Researcher: The target is a DUF4443 domain-containing protein from a Nitrososphaerales archaeon: MSRLQEFALVKMERGGCRLTESGVSIYRELAKMITQPKPVDAGPLSQGAWNYVILIRESAAKIRSGLEQRDAAVRAGASGATTVIYAAGRFSLPGVDVDVEKTYPSSFWRALRDLLNPKDGDTIIIVGASSAKAAERGALTAALQTLLADIQLSQKT

The starting design is a 63-residue minibinder: MLSRKEFLKKLLPAAREVFEFLEEIEKKAGESDDDYEKFFSKFGPEERFFLLFAFSVFRFLNQ

Backbone model:
């Protein structure tokens, strides 16, 4: 692979792929909206051998029951997902439990704060799967569902 | 800060190319973690995240 290839946002070089200058600019905007998916020990919230978390900034208003996020994760190969909202300094399950930490005490919630540093209005999705690849993809897909479900684009493919 | 629509308009030109490229890699690798991880070992963490995100955007919008 000694040939260089360049696309609009990425370029393939000897030794790997790099973001173009335009790609870096778009990546920076992405990072303002979501975190990278990260592996966690989900403890009592575990839904598979592998669990990943992703935080979506300023997204609580986009969450109804969390089922849309779970369905998106499962379509991408995950076993399941749990969606929590961070508000008033605590985690809640939408429409179910205003203080999930009280109902399900665990060191997991402290681990989430340390790992993701949530702010009021943020959403966190915990995705479990039988493989790391499926958990990671499930987390990304659930985050996309959250960010993009209400956007209508005229362009396809 | 870009709006979500402006963000997608900037992302979408590369997302089609990334989708087609990664779909070919997945066909060759199947569900083998070794081949998949070997491919992605060439990328830094940020590039890997961006590529997987772009792939996922394209797949999401083409459902």
């Amino acid at each position: 692979m000694s040939r260089l290839q360049e696309f609009a946002l990425v370029k393939m070089e000897r030794g790997g792929c790099r973001l173009t200058e335009s790609g870096v600019s778009i990546y920076r905007e992405l990072a303002k909206m979501i975190t990278q998916p990260k592996p966690v020990d989900a403890g009592p919230l575990s839904q598979g051998a592998w669990n990943y978390v992703i935080l979506i900034r300023e997204s609580a208003a986009k969450i109804r029951s969390g089922l849309e996020q779970r369905d998106a994760a499962v379509r991408a190969g995950a076993s399941g997902a749990t969606t929590v909202i961070y508000a008033a300094g605590r985690f809640s399950l939408p429409g179910v439990d205003v203080d999930v930490e009280k109902t399900y005490p665990s060191s997991f919630w402290r681990a989430l704060r340390d790992l993701l540093n949530p702010k009021d209005g943020d959403t966190i999705i915990i995705v479990g799967a039988s493989s790391a690849k499926a958990a990671e993809r499930g987390a990304l897909t659930a985050a996309l569902q959250t960010l993009l479900a209400d956007i209508q684009l005229s362009q396809k493919t | 800060m870009l709006s979500r629509k402006e963000f997608l308009k900037k992302l979408l030109p590369a997302a089609r190319e990334v989708f087609e490229f990664l779909e070919e890699i997945e066909k060759k690798a199947g569900e083998s973690d070794d081949d998949y991880e070997k491919f992605f070992s060439k990328f830094g963490p940020e590039e890997r995240f961006f590529l997987l995100f772009a792939f996922s955007v394209f797949r999401f919008l083409n459902q």

Where does it sit?

Modeller: Mainly its first and third helices cover a hydrophobic surface that includes target L9, I26, L30, L144 and L148, beside a charged patch of target K133, E136 and R137. Every structure and every verdict on binding here comes from computation rather than measurement.

Researcher: After Y36P and R48D, does the binder attach better?

Modeller: No, it is predicted to attach far less well. Binder Y36 originally rests against target K133, and binder R48 forms a salt bridge with target E136; the variant cannot be placed reliably. Proline may disrupt the second helix and aspartate may repel target E136, but their effects are inseparable here.

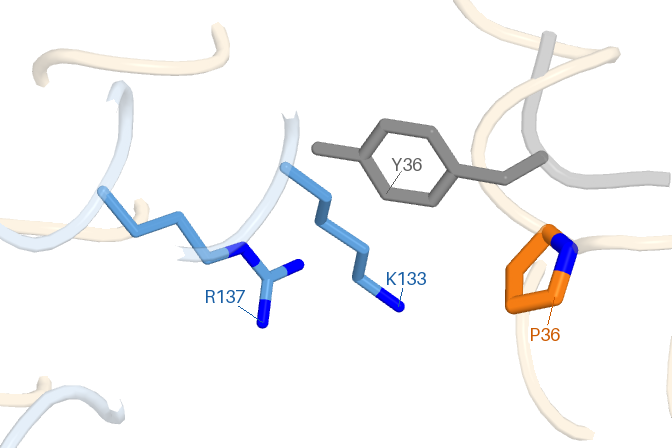
Y36P laid onto the earlier pose near target K133 and R137, with the old side chain gray, the new orange and target residues blue. These views use one predicted model apiece and draw its polar contacts as dashes; the text counts only contacts that most of the models share.

Researcher: What's the verdict on P13E with F60M?

Modeller: Unfavourable, with weaker predicted binding. Binder position 13 makes no lasting contact either way. Binder M60 keeps target Q145 but trades L148 for L144, so the ring may cover this helix better.

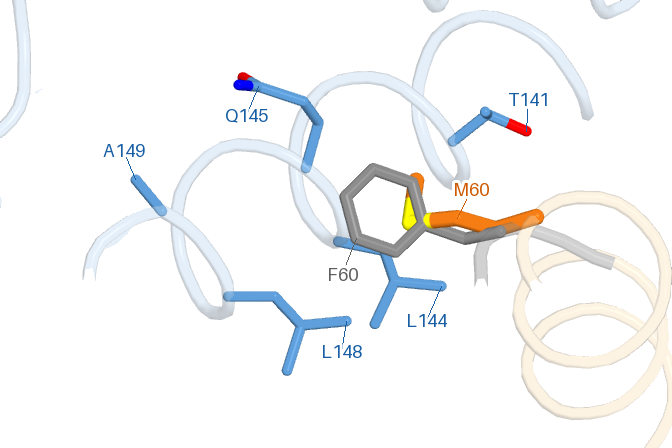
F60M beside target L144, Q145 and L148.

Researcher: Is E17V with N62T an improvement?

Modeller: No, modelled binding is neither better nor worse. Binder V17 keeps target F7 and adds R3 and L4, while binder position 62 loses a marginal contact. Gains and losses elsewhere may cancel.

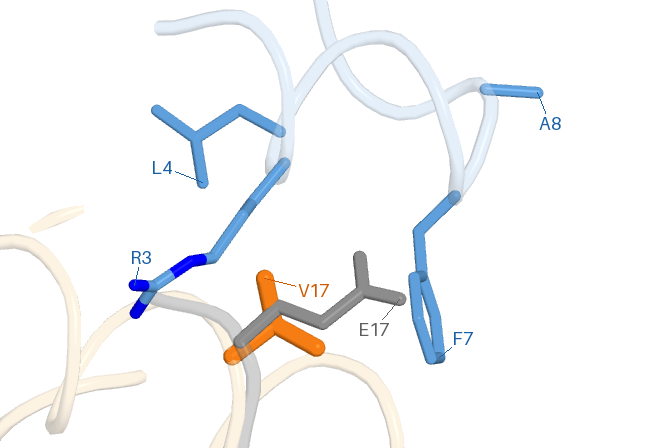
E17V beside target R3, L4 and F7.

Researcher: Is V57S a gain or a loss?

Modeller: Seemingly a wash in the prediction. Serine meets target L144 just as valine does, suggesting that valine's hydrophobic surface contributes little here.

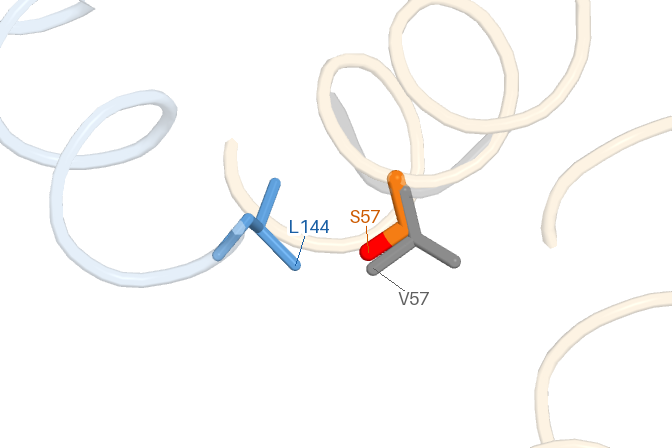
V57S beside target L144.

Researcher: Which way do L51V and S56Q shift affinity?

Modeller: Neither way; predicted affinity is about unchanged. Binder V51 retains target V10. Where binder S56 only grazes the surface, glutamine lies against target L140 and hydrogen-bonds to target T141, without evident benefit.

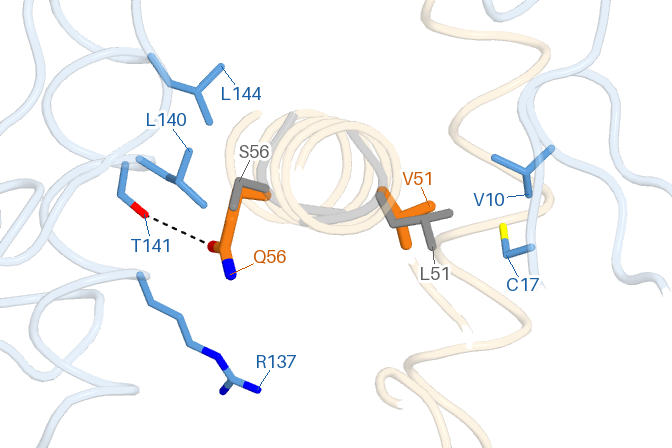
S56Q and L51V with target V10, L140 and T141.

Researcher: Does the binder attach better after L2E, L12E and F50Y?

Modeller: No, it is expected to attach less well. Neither glutamate holds a contact, and binder L2's backbone hydrogen bond to target E29 disappears. Binder Y50 keeps target L9, L19 and I26 but loses V10 and Y27. Its hydroxyl may suit this greasy pocket poorly, though no change is isolated.

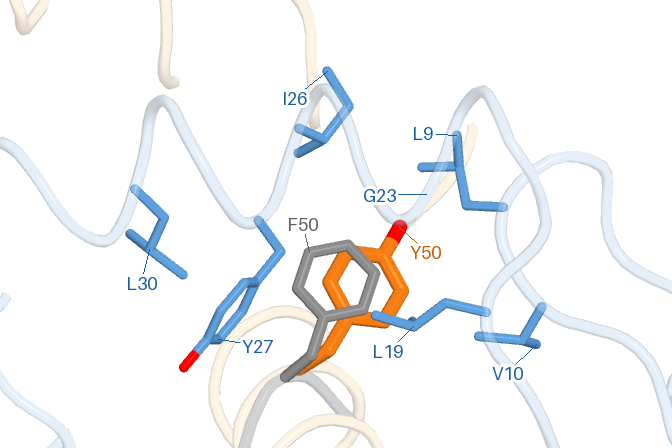
F50Y among target L9, L19, I26 and Y27.

Researcher: What's the verdict on L8F?

Modeller: Favourable: predicted binding improves, making this the best design so far. Binder F8 keeps target L148 and L153, gives up I151, and reaches L144 and L147. The larger ring probably fills this leucine-lined patch more fully.

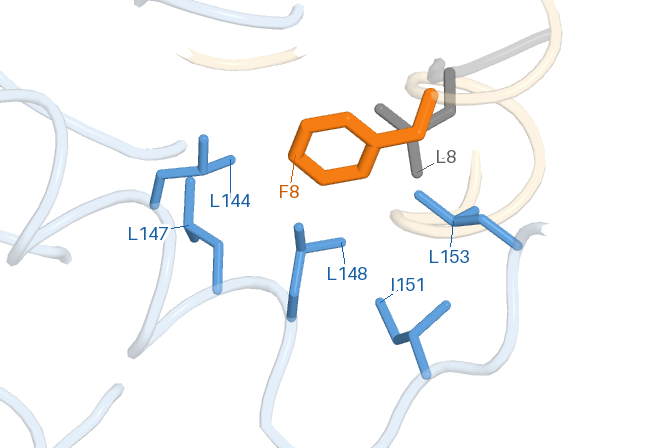
L8F among target L144, L147, L148 and L153.

Researcher: Does K9E improve on that?

Modeller: No, computed binding stays about level. Binder K9 has no stable partner, and glutamate merely brushes target S154, so charge here seems unimportant.

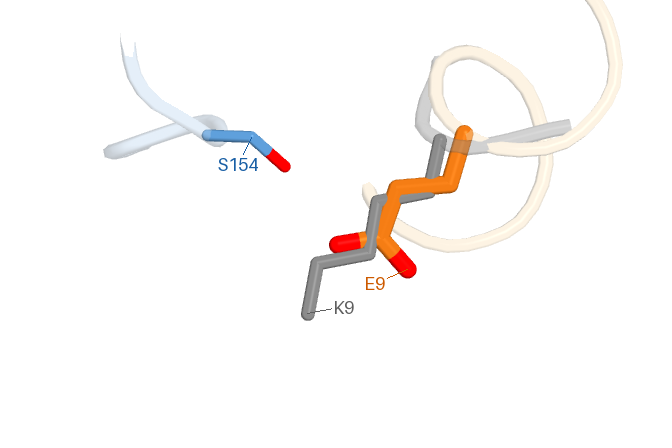
K9E near target S154.

Researcher: Are E17P, L52R and V57L together a gain or a loss?

Modeller: A predicted gain, and all three carry forward. Binder R52 turns simple packing against target E136 into a salt bridge, binder L57 offers target L144 a larger hydrophobic group, and binder P17 eases away from target F7. Charge pairing and fuller packing are both plausible causes, but neither is isolated.

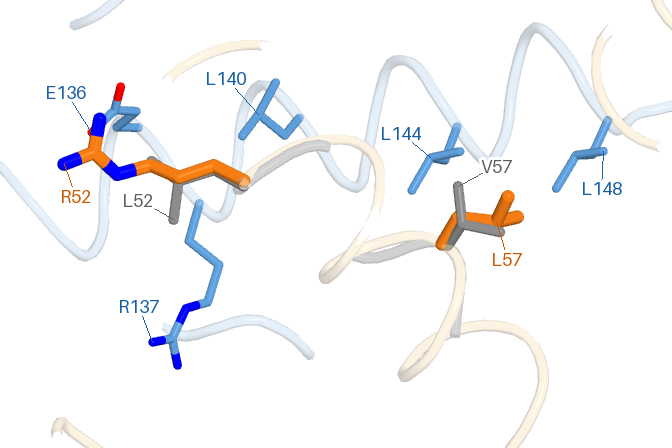
L52R and V57L with target E136 and L144.

Researcher: Which way do A14P and R52Q move affinity?

Modeller: Neither way, by the prediction. Binder P14 retains target L9, while binder Q52 loses the bridge to target E136. New salt bridges from binder E26 to target K133 and R137 may compensate.

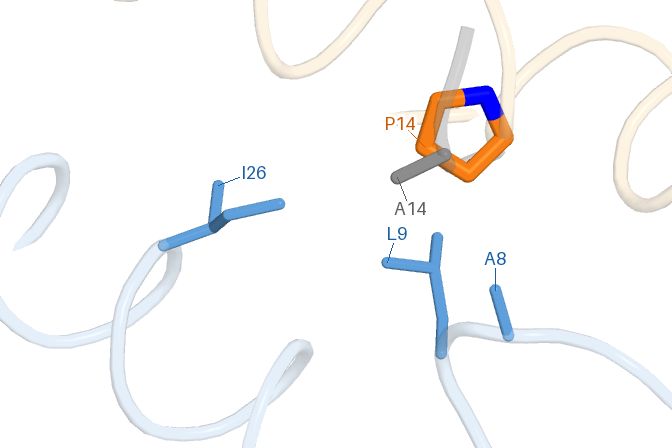
A14P near target A8, L9 and I26.

Researcher: Does the binder attach better after F50L?

Modeller: Yes, it is predicted to, and this becomes the best design so far. Leucine keeps target L9, G23 and I26 while dropping L19, Y27 and L30. A smaller nonpolar group may seat more comfortably despite touching less. Binder E26 also gains bridges to target K133 and R137, though those appear in the previous variant without a net gain.

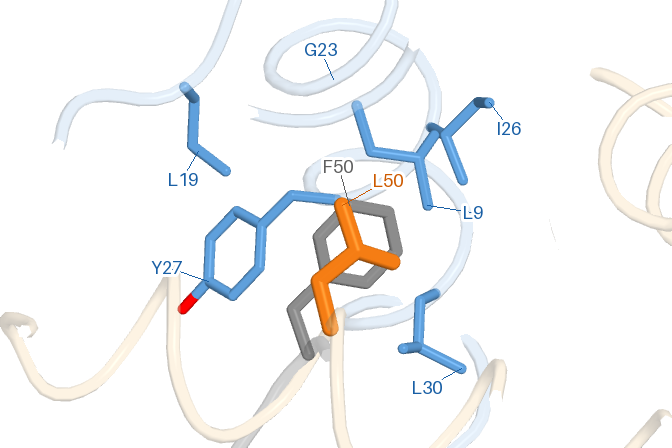
F50L among target L9, G23, I26 and Y27.

Researcher: What's the verdict on K5S, R52M and L57F?

Modeller: Neutral, with predicted binding essentially unchanged. Binder S5 nearly lets go of target I151, and binder M52 exchanges the bridge to target E136 for contact with target R137. Binder F57 extends from target L144 to L148 and L153, and binder R48 picks up target E136, perhaps offsetting the losses.

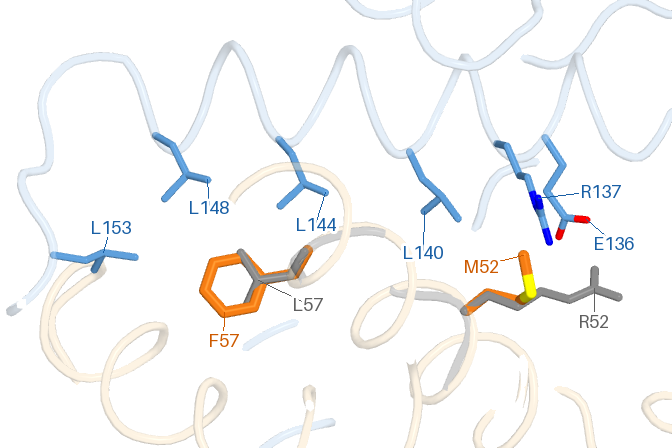
L57F and R52M with target E136, R137, L144 and L148.

Researcher: Is R59E an improvement?

Modeller: No, a predicted regression. Binder R59 sits near the similarly charged target R137, so reversal looks attractive, yet glutamate finds no steady partner. Binder Y36 also loses its hydrogen bond to target R137. The local contacts don't explain the result well.

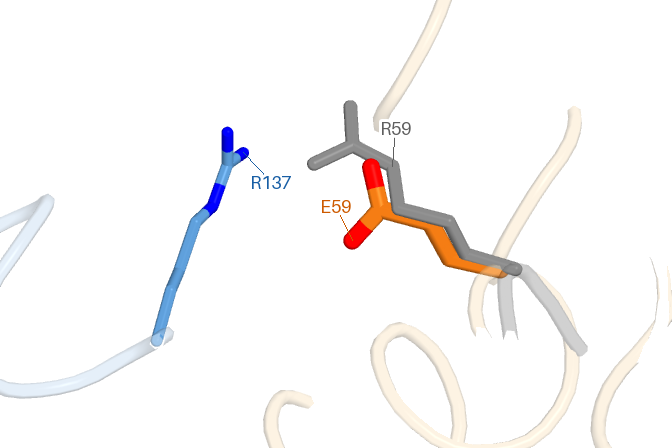
R59E near target R137.

Researcher: Is K10Y with P45K a gain or a loss?

Modeller: Seemingly a large loss in predicted binding. Binder Y10 stays against target I26, its hydrogen bond moving from target S25 to S22, and binder K45 meets target Q36 more fully than proline does. These contacts don't account for the drop; proline may help shape the start of the third helix.

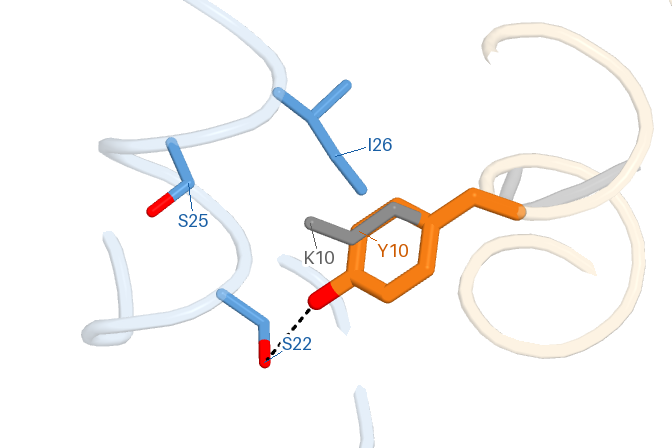
K10Y beside target S22, S25 and I26.

Researcher: Which way do L51F and L61V shift affinity?

Modeller: Upward, by the prediction, and both join the best design so far. Binder F51 keeps target V10 and adds target F7, while binder V61 largely withdraws from target L153. The added aromatic contact may help, but the pair shares the credit.

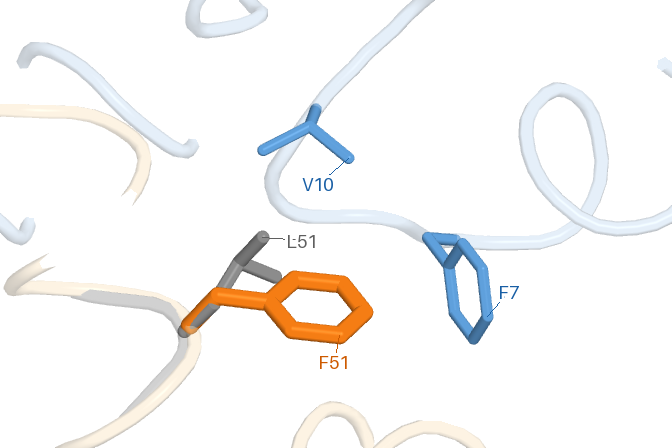
L51F beside target F7 and V10.

Researcher: Does the binder attach better after K42S?

Modeller: No, about as before in the model. Binder position 42 hydrogen-bonds to target C17 backbone to backbone, which serine does too.

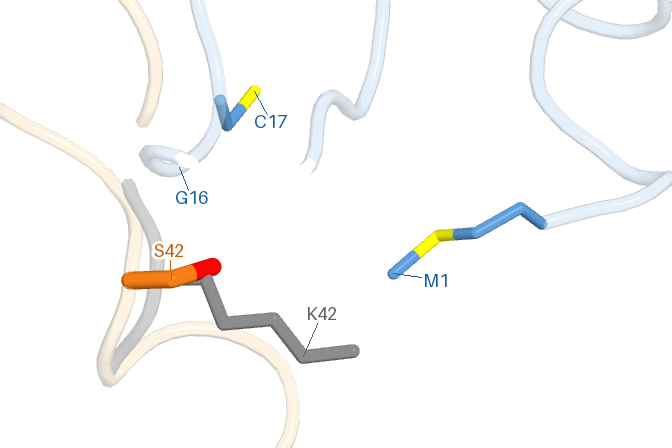
K42S near target G16 and C17.

Researcher: What's the verdict on K5L, K42S and F55Y?

Modeller: Neutral for predicted binding. Binder L5 keeps target I151 but loses a hydrogen bond to the backbone of target Q152. Binder S42 retains target C17, and binder Y55 lies against target R137 as phenylalanine does.

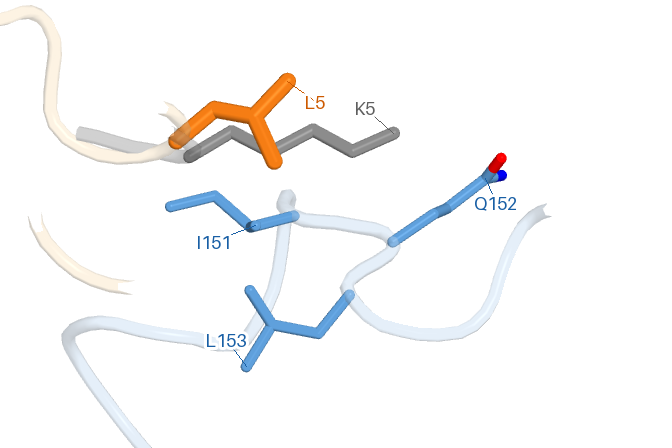
K5L beside target I151 and Q152.

Researcher: Is S56G an improvement?

Modeller: No, a large predicted regression. Binder S56 lightly touches target R137, L140, T141 and L144; glycine grazes only L144. Binder F8 also loses target L144, and binder F60 loses target T141. Glycine's flexibility may loosen the third helix and the packing around it.

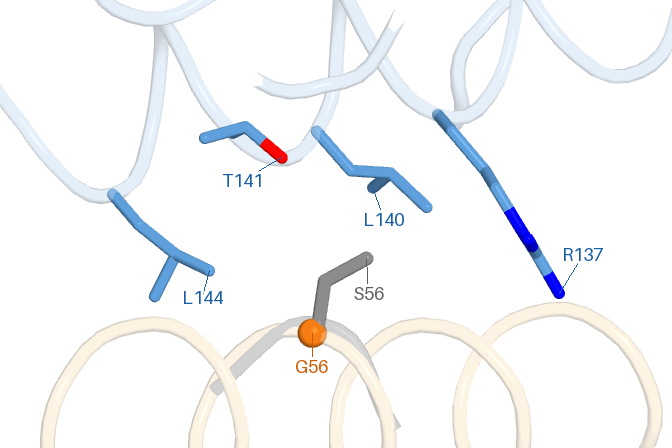
S56G near target R137, L140, T141 and L144.

Researcher: Is K5E with F43H a gain or a loss?

Modeller: A large loss, as computed. Binder E5 keeps target I151 but loses the bond to target Q152. Binder H43 stays against target C17 and hydrogen-bonds to its backbone, while binder K42's backbone bond there disappears. Since K5L sheds the same Q152 bond without evident cost, the negative charge or the histidine is a likelier cause.

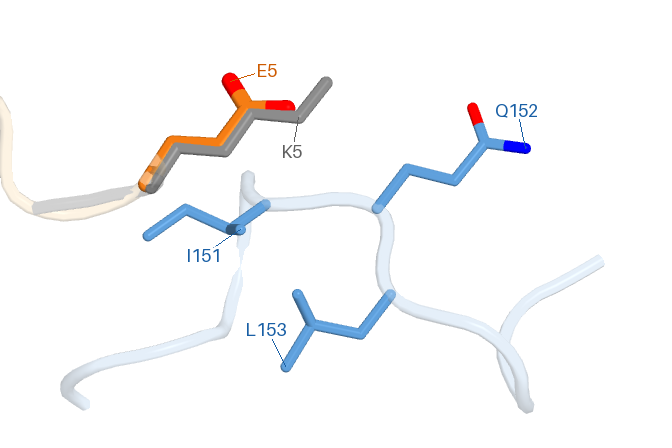
K5E beside target I151, Q152 and L153.

Researcher: Which design is best overall?

Modeller: The one carrying L8F, E17P, F50L, L51F, L52R, V57L and L61V. It is predicted to bind far better than the start, with a confidently modelled interface: MLSRKEFFKKLLPAARPVFEFLEEIEKKAGESDDDYEKFFSKFGPEERFLFRFAFSLFRFVNQ

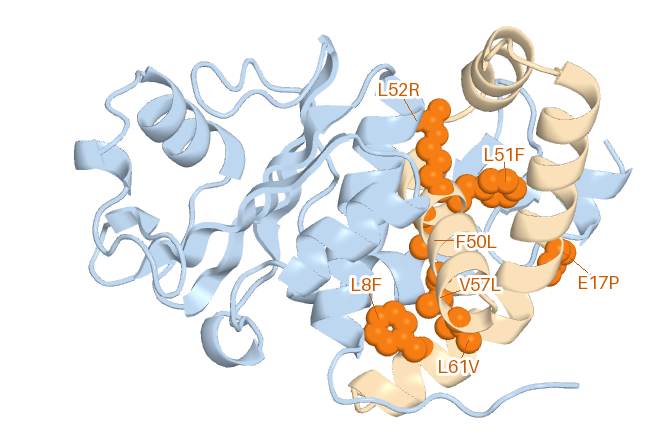
The final complex, with the target pale blue, the binder pale orange and side chains that differ from the start as orange spheres.

Researcher: What does this target want from a binder?

Modeller: The predictions favour hydrophobic side chains sized to each patch. The clearest cases are phenylalanine at binder position 8, against target L144, L147 and L148, and leucine at binder position 50, against target L9 and I26. Binder F51, L57 and F60 have support only from combined changes. Binder F7, F49 and F53 surround target L30, though no variant tests them.

At the charged patch, the favoured design pairs binder R52 with target E136, and binder E26 with target K133 and R137, although R52 appears replaceable when other contacts compensate. Binder position 42 seems to need mainly its backbone.

The predictions argue against glycine at binder position 56 and glutamate at 59. Less certainly, because these changes come in groups, they favour keeping binder Y36, F43, P45 and R48, and avoiding tyrosine at binder positions 10 and 50 or glutamate at 5.